User: What chemical problem does this site on a Chloroflexota monooxygenase pose?

Expert: A binder must cover a helical surface of small and nonpolar side chains while accommodating both acidic and basic neighbours. All structures here are computed, and each mutation's effect is inferred from them rather than measured.

User: The target is: MIAALVLFGNGDGMPQSDAVSRFETTAPNYRGRAGLHAKAYIYAEDGADLGGFYLWESREAAEAVYTDEWKAKAATLYGTPPDIRYFDVPVFIDNLSPTKEAR

The starting minibinder, our working design, is: SSAMQKLLLKAVKLYFKARKKAKKKGDKKAIEVIFDYVMKMFDAYDDGDEKKLEKYYKEFLKYIKENV

This is the structural model for those sequences.
Amino acid sequence: MIAALVLFGNGDGMPQSDAVSRFETTAPNYRGRAGLHAKAYIYAEDGADLGGFYLWESREAAEAVYTDEWKAKAATLYGTPPDIRYFDVPVFIDNLSPTKEAR
Amino acid sequence: SSAMQKLLLKAVKLYFKARKKAKKKGDKKAIEVIFDYVMKMFDAYDDGDEKKLEKYYKEFLKYIKENV
């Protein structure tokens, strides 16, 4: 499992409500997506950044989505190119799936 | 396709150039119109509709030339 933190600098000061409207246009692409365990759309408490936090099955699953076309669309939506940072996930706890043994 | 991908990426580069000019003029309408064209091009790309992508690209260029 690998985590991806995708951040856009919010230099234009887009309010959270406007960011949410744009997030919702992309949300259908992630519902039921193979290799994606979870995604949280995120907006910094100070408003300086916005983006997404993703839990991917693998680096390959993430890179199949983070194409040049995807990055170009994201840049258009949020006004600047994405910054993508990867993290290994050696320990994972999921409290949102109470019927799973791996709680 | 490779041709559709190249056209889309070129459109995004032109979008940021035009957006910068429109922002300097305070032309919010132009910013909204060029954004909407680029989003339509992405929809056409996702649908694999090369004819629709090319149509929106031509309209986008015409709008920029005449208004930005």

Should L9R+Y15D go into affinity maturation?

Expert: No; it seems to undermine binding severely. Binder Leu9 lies against target Asp68, and binder Tyr15 against target Thr76. The mutant cannot be placed reliably, perhaps because aspartate is a short, charged substitute for a ring.

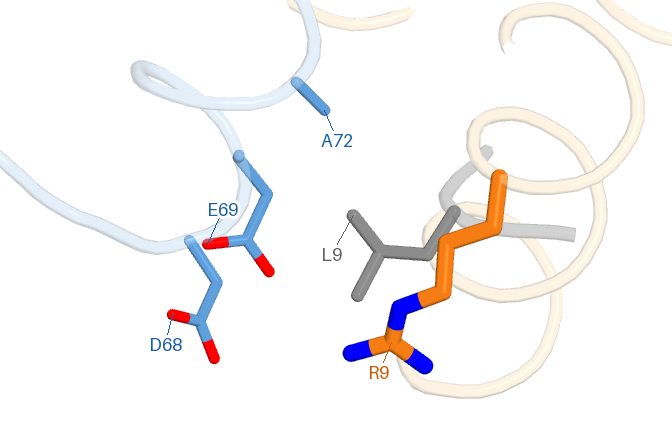
L9R near target Asp68, Glu69 and Ala72, with old side chains gray, new ones orange and target residues blue. Dashes in these pictures mark polar contacts in a single prediction; the text counts only contacts that most of the models share.

User: True or false: L9D+V12Y+R19L+V38D would boost affinity.

Expert: False; predicted affinity falls sharply, and no dependable complex emerges. Acids replace nonpolar residues facing target Asp68 and Thr76, tyrosine may crowd target Ala72, and leucine cannot keep binder Arg19's salt bridge to target Asp12.

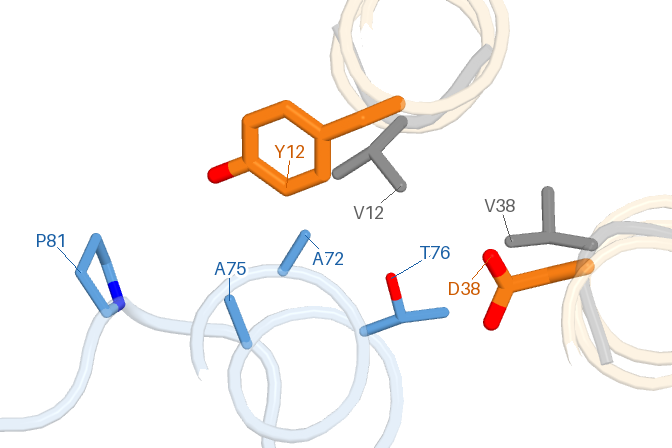
V12Y and V38D laid onto the earlier pose, near target Ala72 and Thr76.

User: Would you expect L8F+Y15T+K23F+M39V to destabilise the complex?

Expert: Yes, greatly, in the prediction. The binder shifts, and its Phe8 gains contact with target Lys73. But position 23 loses its salt bridge to target Asp12, and Val39 gives up methionine's reach to target Thr76 and Leu77, merely grazing Thr25.

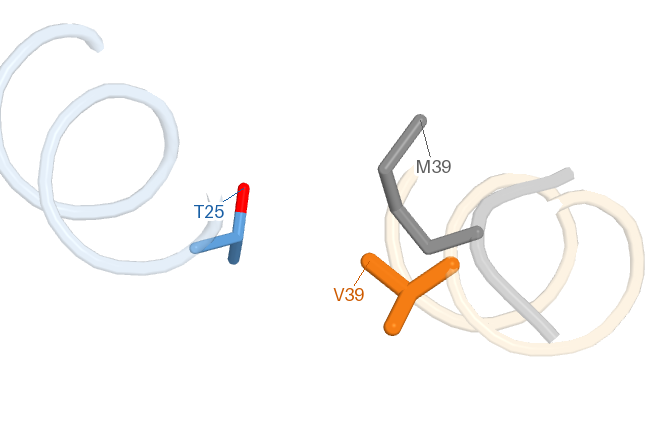
M39V near target Thr25, with the old binder laid onto the new pose.

User: Can K23L+F35L+V38A+D46N be regarded as beneficial?

Expert: No, it is predicted to be very detrimental. Neutralising binder Lys23 and Asp46 removes salt bridges to target Asp12 and Lys73. The smaller Leu35 and Ala38 also draw back from target Thr76.

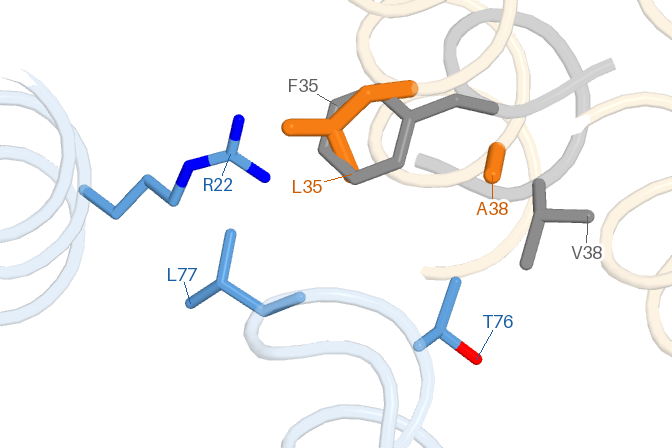
F35L and V38A near target Arg22, Thr76 and Leu77.

User: Is Q5R+L9M+Y15F+E50K expected to increase affinity?

Expert: No; little change is expected. Binder Arg5 turns a hydrogen bond to target Glu69 into salt bridges with Asp68 and Glu69, and binder Met9 extends its contact to Glu69 and Ala72. Binder Phe15 still covers target Thr76, and position 50 stays off the interface. Losing binder Tyr45's hydrogen bond to Glu69 may offset the gains. The working design stays.

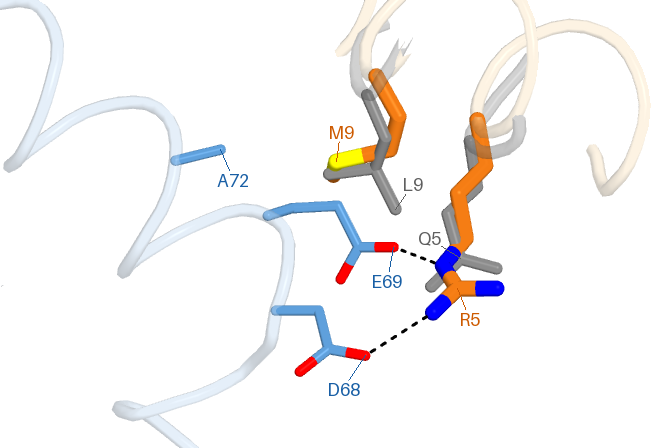
L9M and Q5R near target Asp68, Glu69 and Ala72.

User: Should L8F+F16E+K23R+F35Y go into affinity maturation?

Expert: No; it seems to weaken binding drastically, leaving the placement uncertain. One suspect is glutamate replacing binder Phe16, whose ring rests on target Ala75 and Gly79. Neither offers a compensating charge.

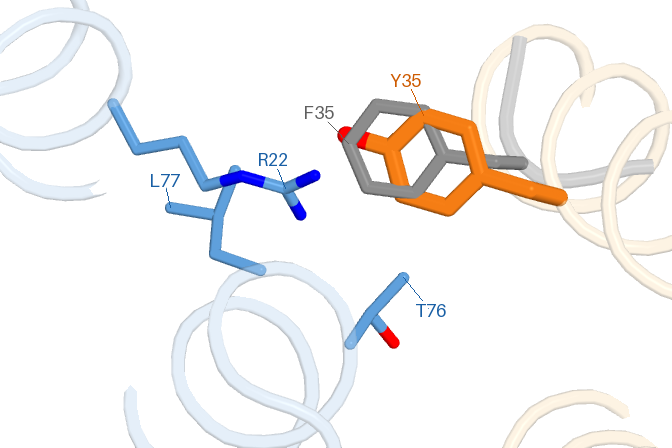
F35Y near target Arg22, Thr76 and Leu77.

User: True or false: F35P+F42Y would boost affinity.

Expert: False; predicted affinity drops steeply, with no trustworthy arrangement. Proline removes the ring touching target Arg22, Thr76 and Leu77, and may distort the binder's second helix. Tyrosine adds a hydroxyl where binder Phe42 meets target Ala72 and Lys73.

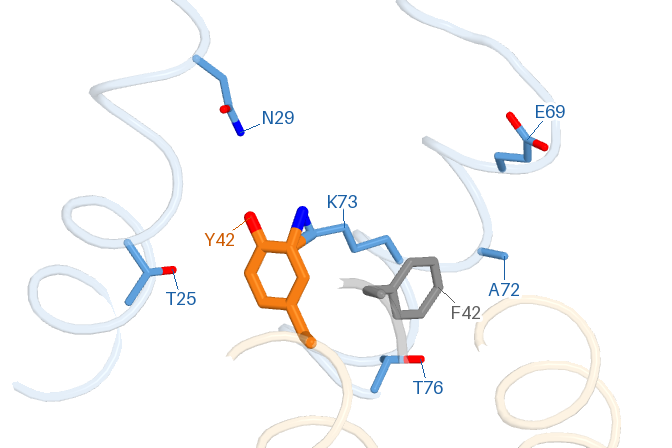
F42Y near target Ala72, Lys73 and Thr76.

User: Would you expect Q5R+K29E to destabilise the complex?

Expert: No, predicted stability stays about level. Binder Arg5 again pairs with target Asp68 and Glu69, while position 29 has no lasting target contact. Exposed salt bridges often gain little because water competes for the charges. Neither mutation is kept.

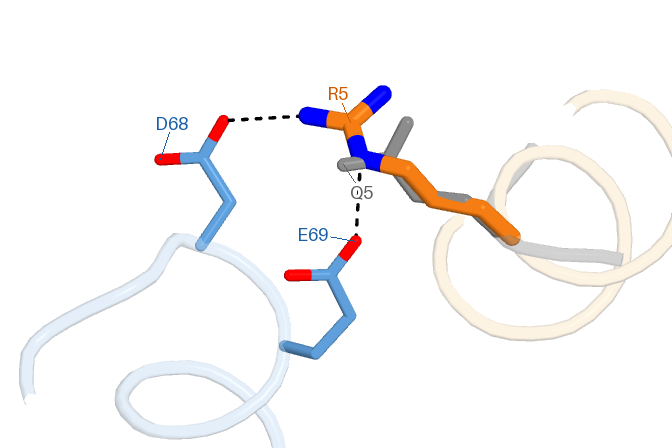
Q5R near target Asp68 and Glu69.

User: Can L9T+F35R+M39S+F42L be regarded as beneficial?

Expert: No, it is modelled as highly detrimental, and the binder finds no clear position. Serine and leucine shrink binder Met39 and Phe42, probably uncovering the target surface from Ala72 to Leu77, though no single mutation can be blamed.

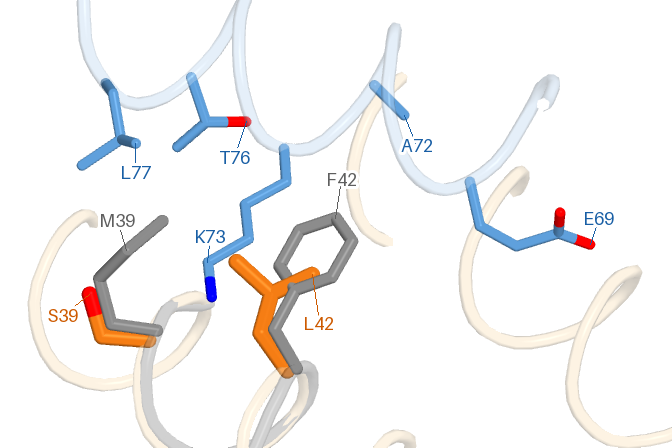
F42L and M39S laid onto the earlier pose, near target Ala72, Lys73, Thr76 and Leu77.

User: Is L9D+R19E+M39Y+F42L expected to increase affinity?

Expert: No; a large decrease is expected, without a reliable binding mode. The new acids would face target Asp68 and Asp12, inviting repulsion, while the other mutations reshape the binder's central nonpolar patch.

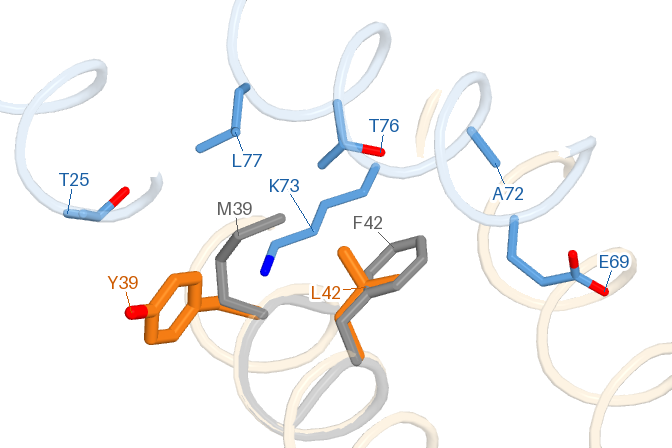
F42L and M39Y laid onto the earlier pose, near target Ala72, Lys73, Thr76 and Leu77.

User: Should Q5E+L9F+F16M+R19A go into affinity maturation?

Expert: No; predicted binding is plainly weaker. Binder Phe9 adds contact with target Ala72, and binder Met16 still reaches target Ala75 and Gly79. Charge is the likelier problem: binder Glu5 sits beside target Glu69, and Ala19 cannot pair with target Asp12.

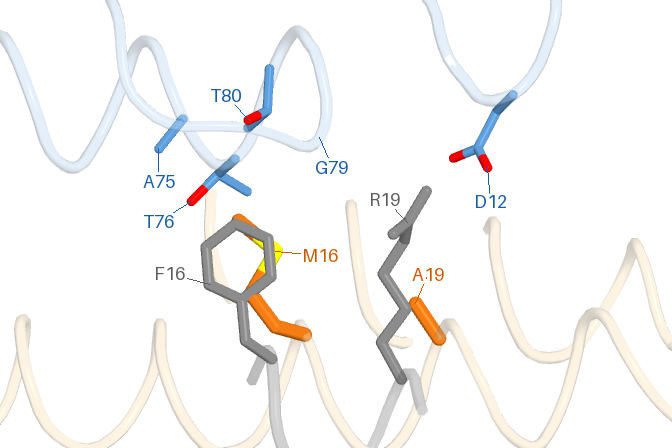
F16M and R19A near target Asp12, Ala75 and Gly79.

User: True or false: Q5R+L8I+Y15F+F35R would boost affinity.

Expert: True, predicted affinity rises, and this becomes the working design. Binder Arg5 bridges to target Asp68 and Glu69, Phe15 keeps target Thr76 covered, and Ile8 has no steady contact. Binder Arg35 still lies along target Thr76 and Leu77, despite approaching the positive Arg22. The binder's Arg19 and Met39 gain contact with target Gly79 and Lys73 respectively, while its Tyr45 loses the hydrogen bond. Q5R and Y15F appeared earlier without benefit, hinting at L8I or F35R, but the contacts do not settle the cause.

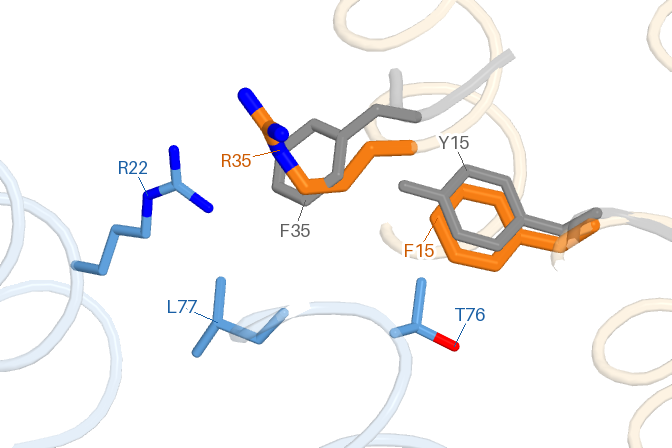
F35R and Y15F near target Arg22, Thr76 and Leu77.

User: Would you expect R5K+F15T+V38Y+F42Y to destabilise the complex?

Expert: Yes, severely; the prediction yields no convincing fit. Lysine preserves the charge, but binder Phe15 and Val38 both touch target Thr76, so shrinking one and enlarging the other may spoil that pocket.

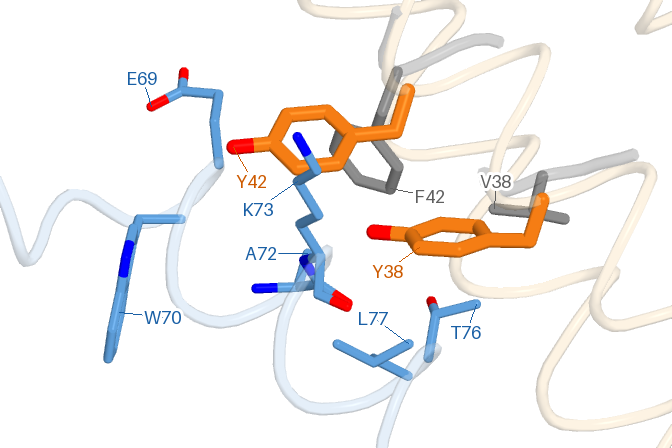
F42Y and V38Y laid onto the earlier pose, near target Ala72, Lys73 and Thr76.

User: Can F16M+R19E+M39I+Y45F be regarded as beneficial?

Expert: No, it is predicted to be strongly detrimental, with the binder's position unresolved. Glutamate turns attraction to target Asp12 into likely repulsion, and branched isoleucine may not span target Lys73, Thr76 and Leu77 as methionine does.

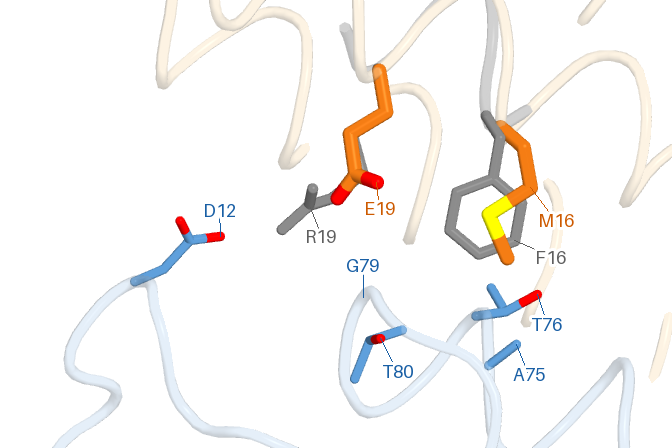
F16M and R19E near target Asp12, Ala75 and Gly79.

User: Is F15Y+F42M expected to increase affinity?

Expert: No; a steep decrease is expected, and no pose is credible. The starting binder accommodates Tyr15, so suspicion falls on F42M: a flexible chain may cover target Ala72 and Lys73 less well than a flat ring.

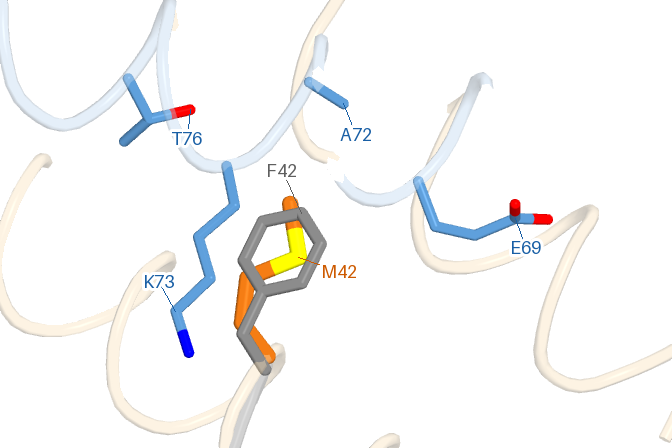
F42M near target Ala72 and Lys73.

User: Should L9M+D46E go into affinity maturation?

Expert: Yes; it seems to boost binding and becomes the working design. Binder Leu9 now only brushes target Ala72, whereas the longer methionine settles against it. Binder Glu46 keeps the salt bridge to target Lys73, perhaps with a more comfortable reach. Their contributions cannot be separated.

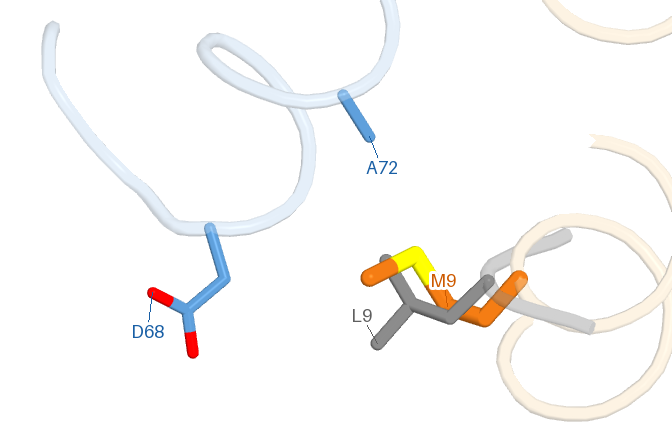
L9M near target Asp68 and Ala72.

User: True or false: V38T+F42Y would boost affinity.

Expert: False; predicted affinity plunges, and the complex is poorly defined. Both mutations introduce hydroxyls, facing target Thr76 and the Ala72 and Lys73 pair respectively. Burying these without hydrogen-bond partners could be costly.

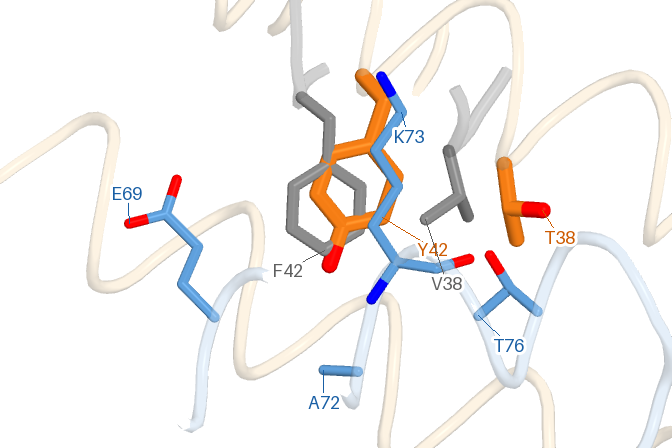
F42Y and V38T near target Ala72, Lys73 and Thr76.

User: Would you expect R35F+V38P+Y45H+E46D to destabilise the complex?

Expert: Yes, the modelled complex is much less stable. Binder His45 loses contact with target Glu69, and the shorter Asp46 hardly reaches target Lys73. Binder Phe35 touches target Arg22 and Leu77 but leaves Thr76. Binder Pro38 still meets Thr76, though it may strain the helix.

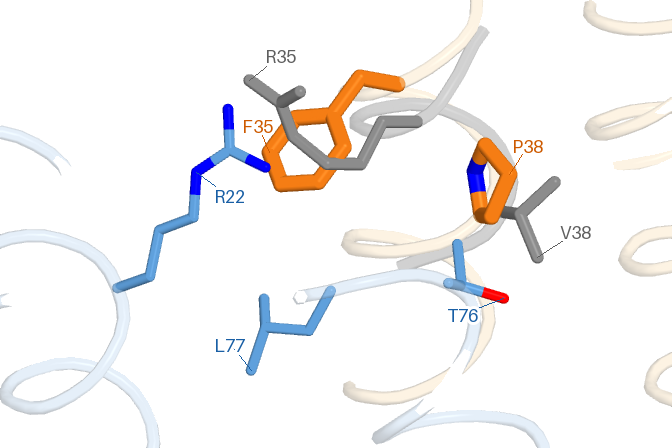
R35F and V38P near target Arg22, Thr76 and Leu77.

User: Which design comes out best?

Expert: The one carrying Q5R+L8I+L9M+Y15F+F35R+D46E, confidently modelled and predicted to bind far better than the start: SSAMRKLIMKAVKLFFKARKKAKKKGDKKAIEVIRDYVMKMFDAYEDGDEKKLEKYYKEFLKYIKENV

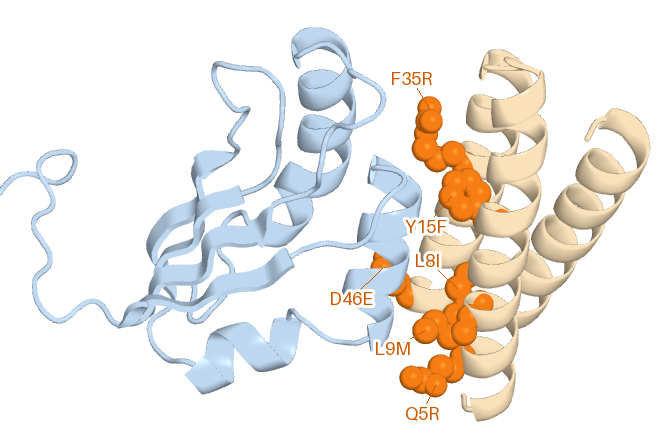
The final complex, target pale blue and binder pale orange, with side chains differing from the start as orange spheres.

User: What does this target want from a binder?

Expert: The predictions favour a nonpolar centre: binder Met9 and Val12 at target Ala72, Phe15 and Val38 at Thr76, Phe16 over Ala75 and Gly79, Met39 across Lys73, Thr76 and Leu77, and Phe42 against Ala72 and Lys73. Every mutant replacing Val38, Met39 or Phe42 fares far worse, although always alongside other mutations.

Around the rim, they favour binder Arg19 and Lys23 at target Asp12, Glu46 at Lys73, and Tyr45 against Glu69. Binder Arg5 suits target Asp68 and Glu69 without showing a gain of its own, and binder Arg35 is tolerated along target Thr76 and Leu77.

They disfavour acids facing the target's acids, lost salt bridges, prolines in the second helix, and shrinking or adding polar groups to the central side chains.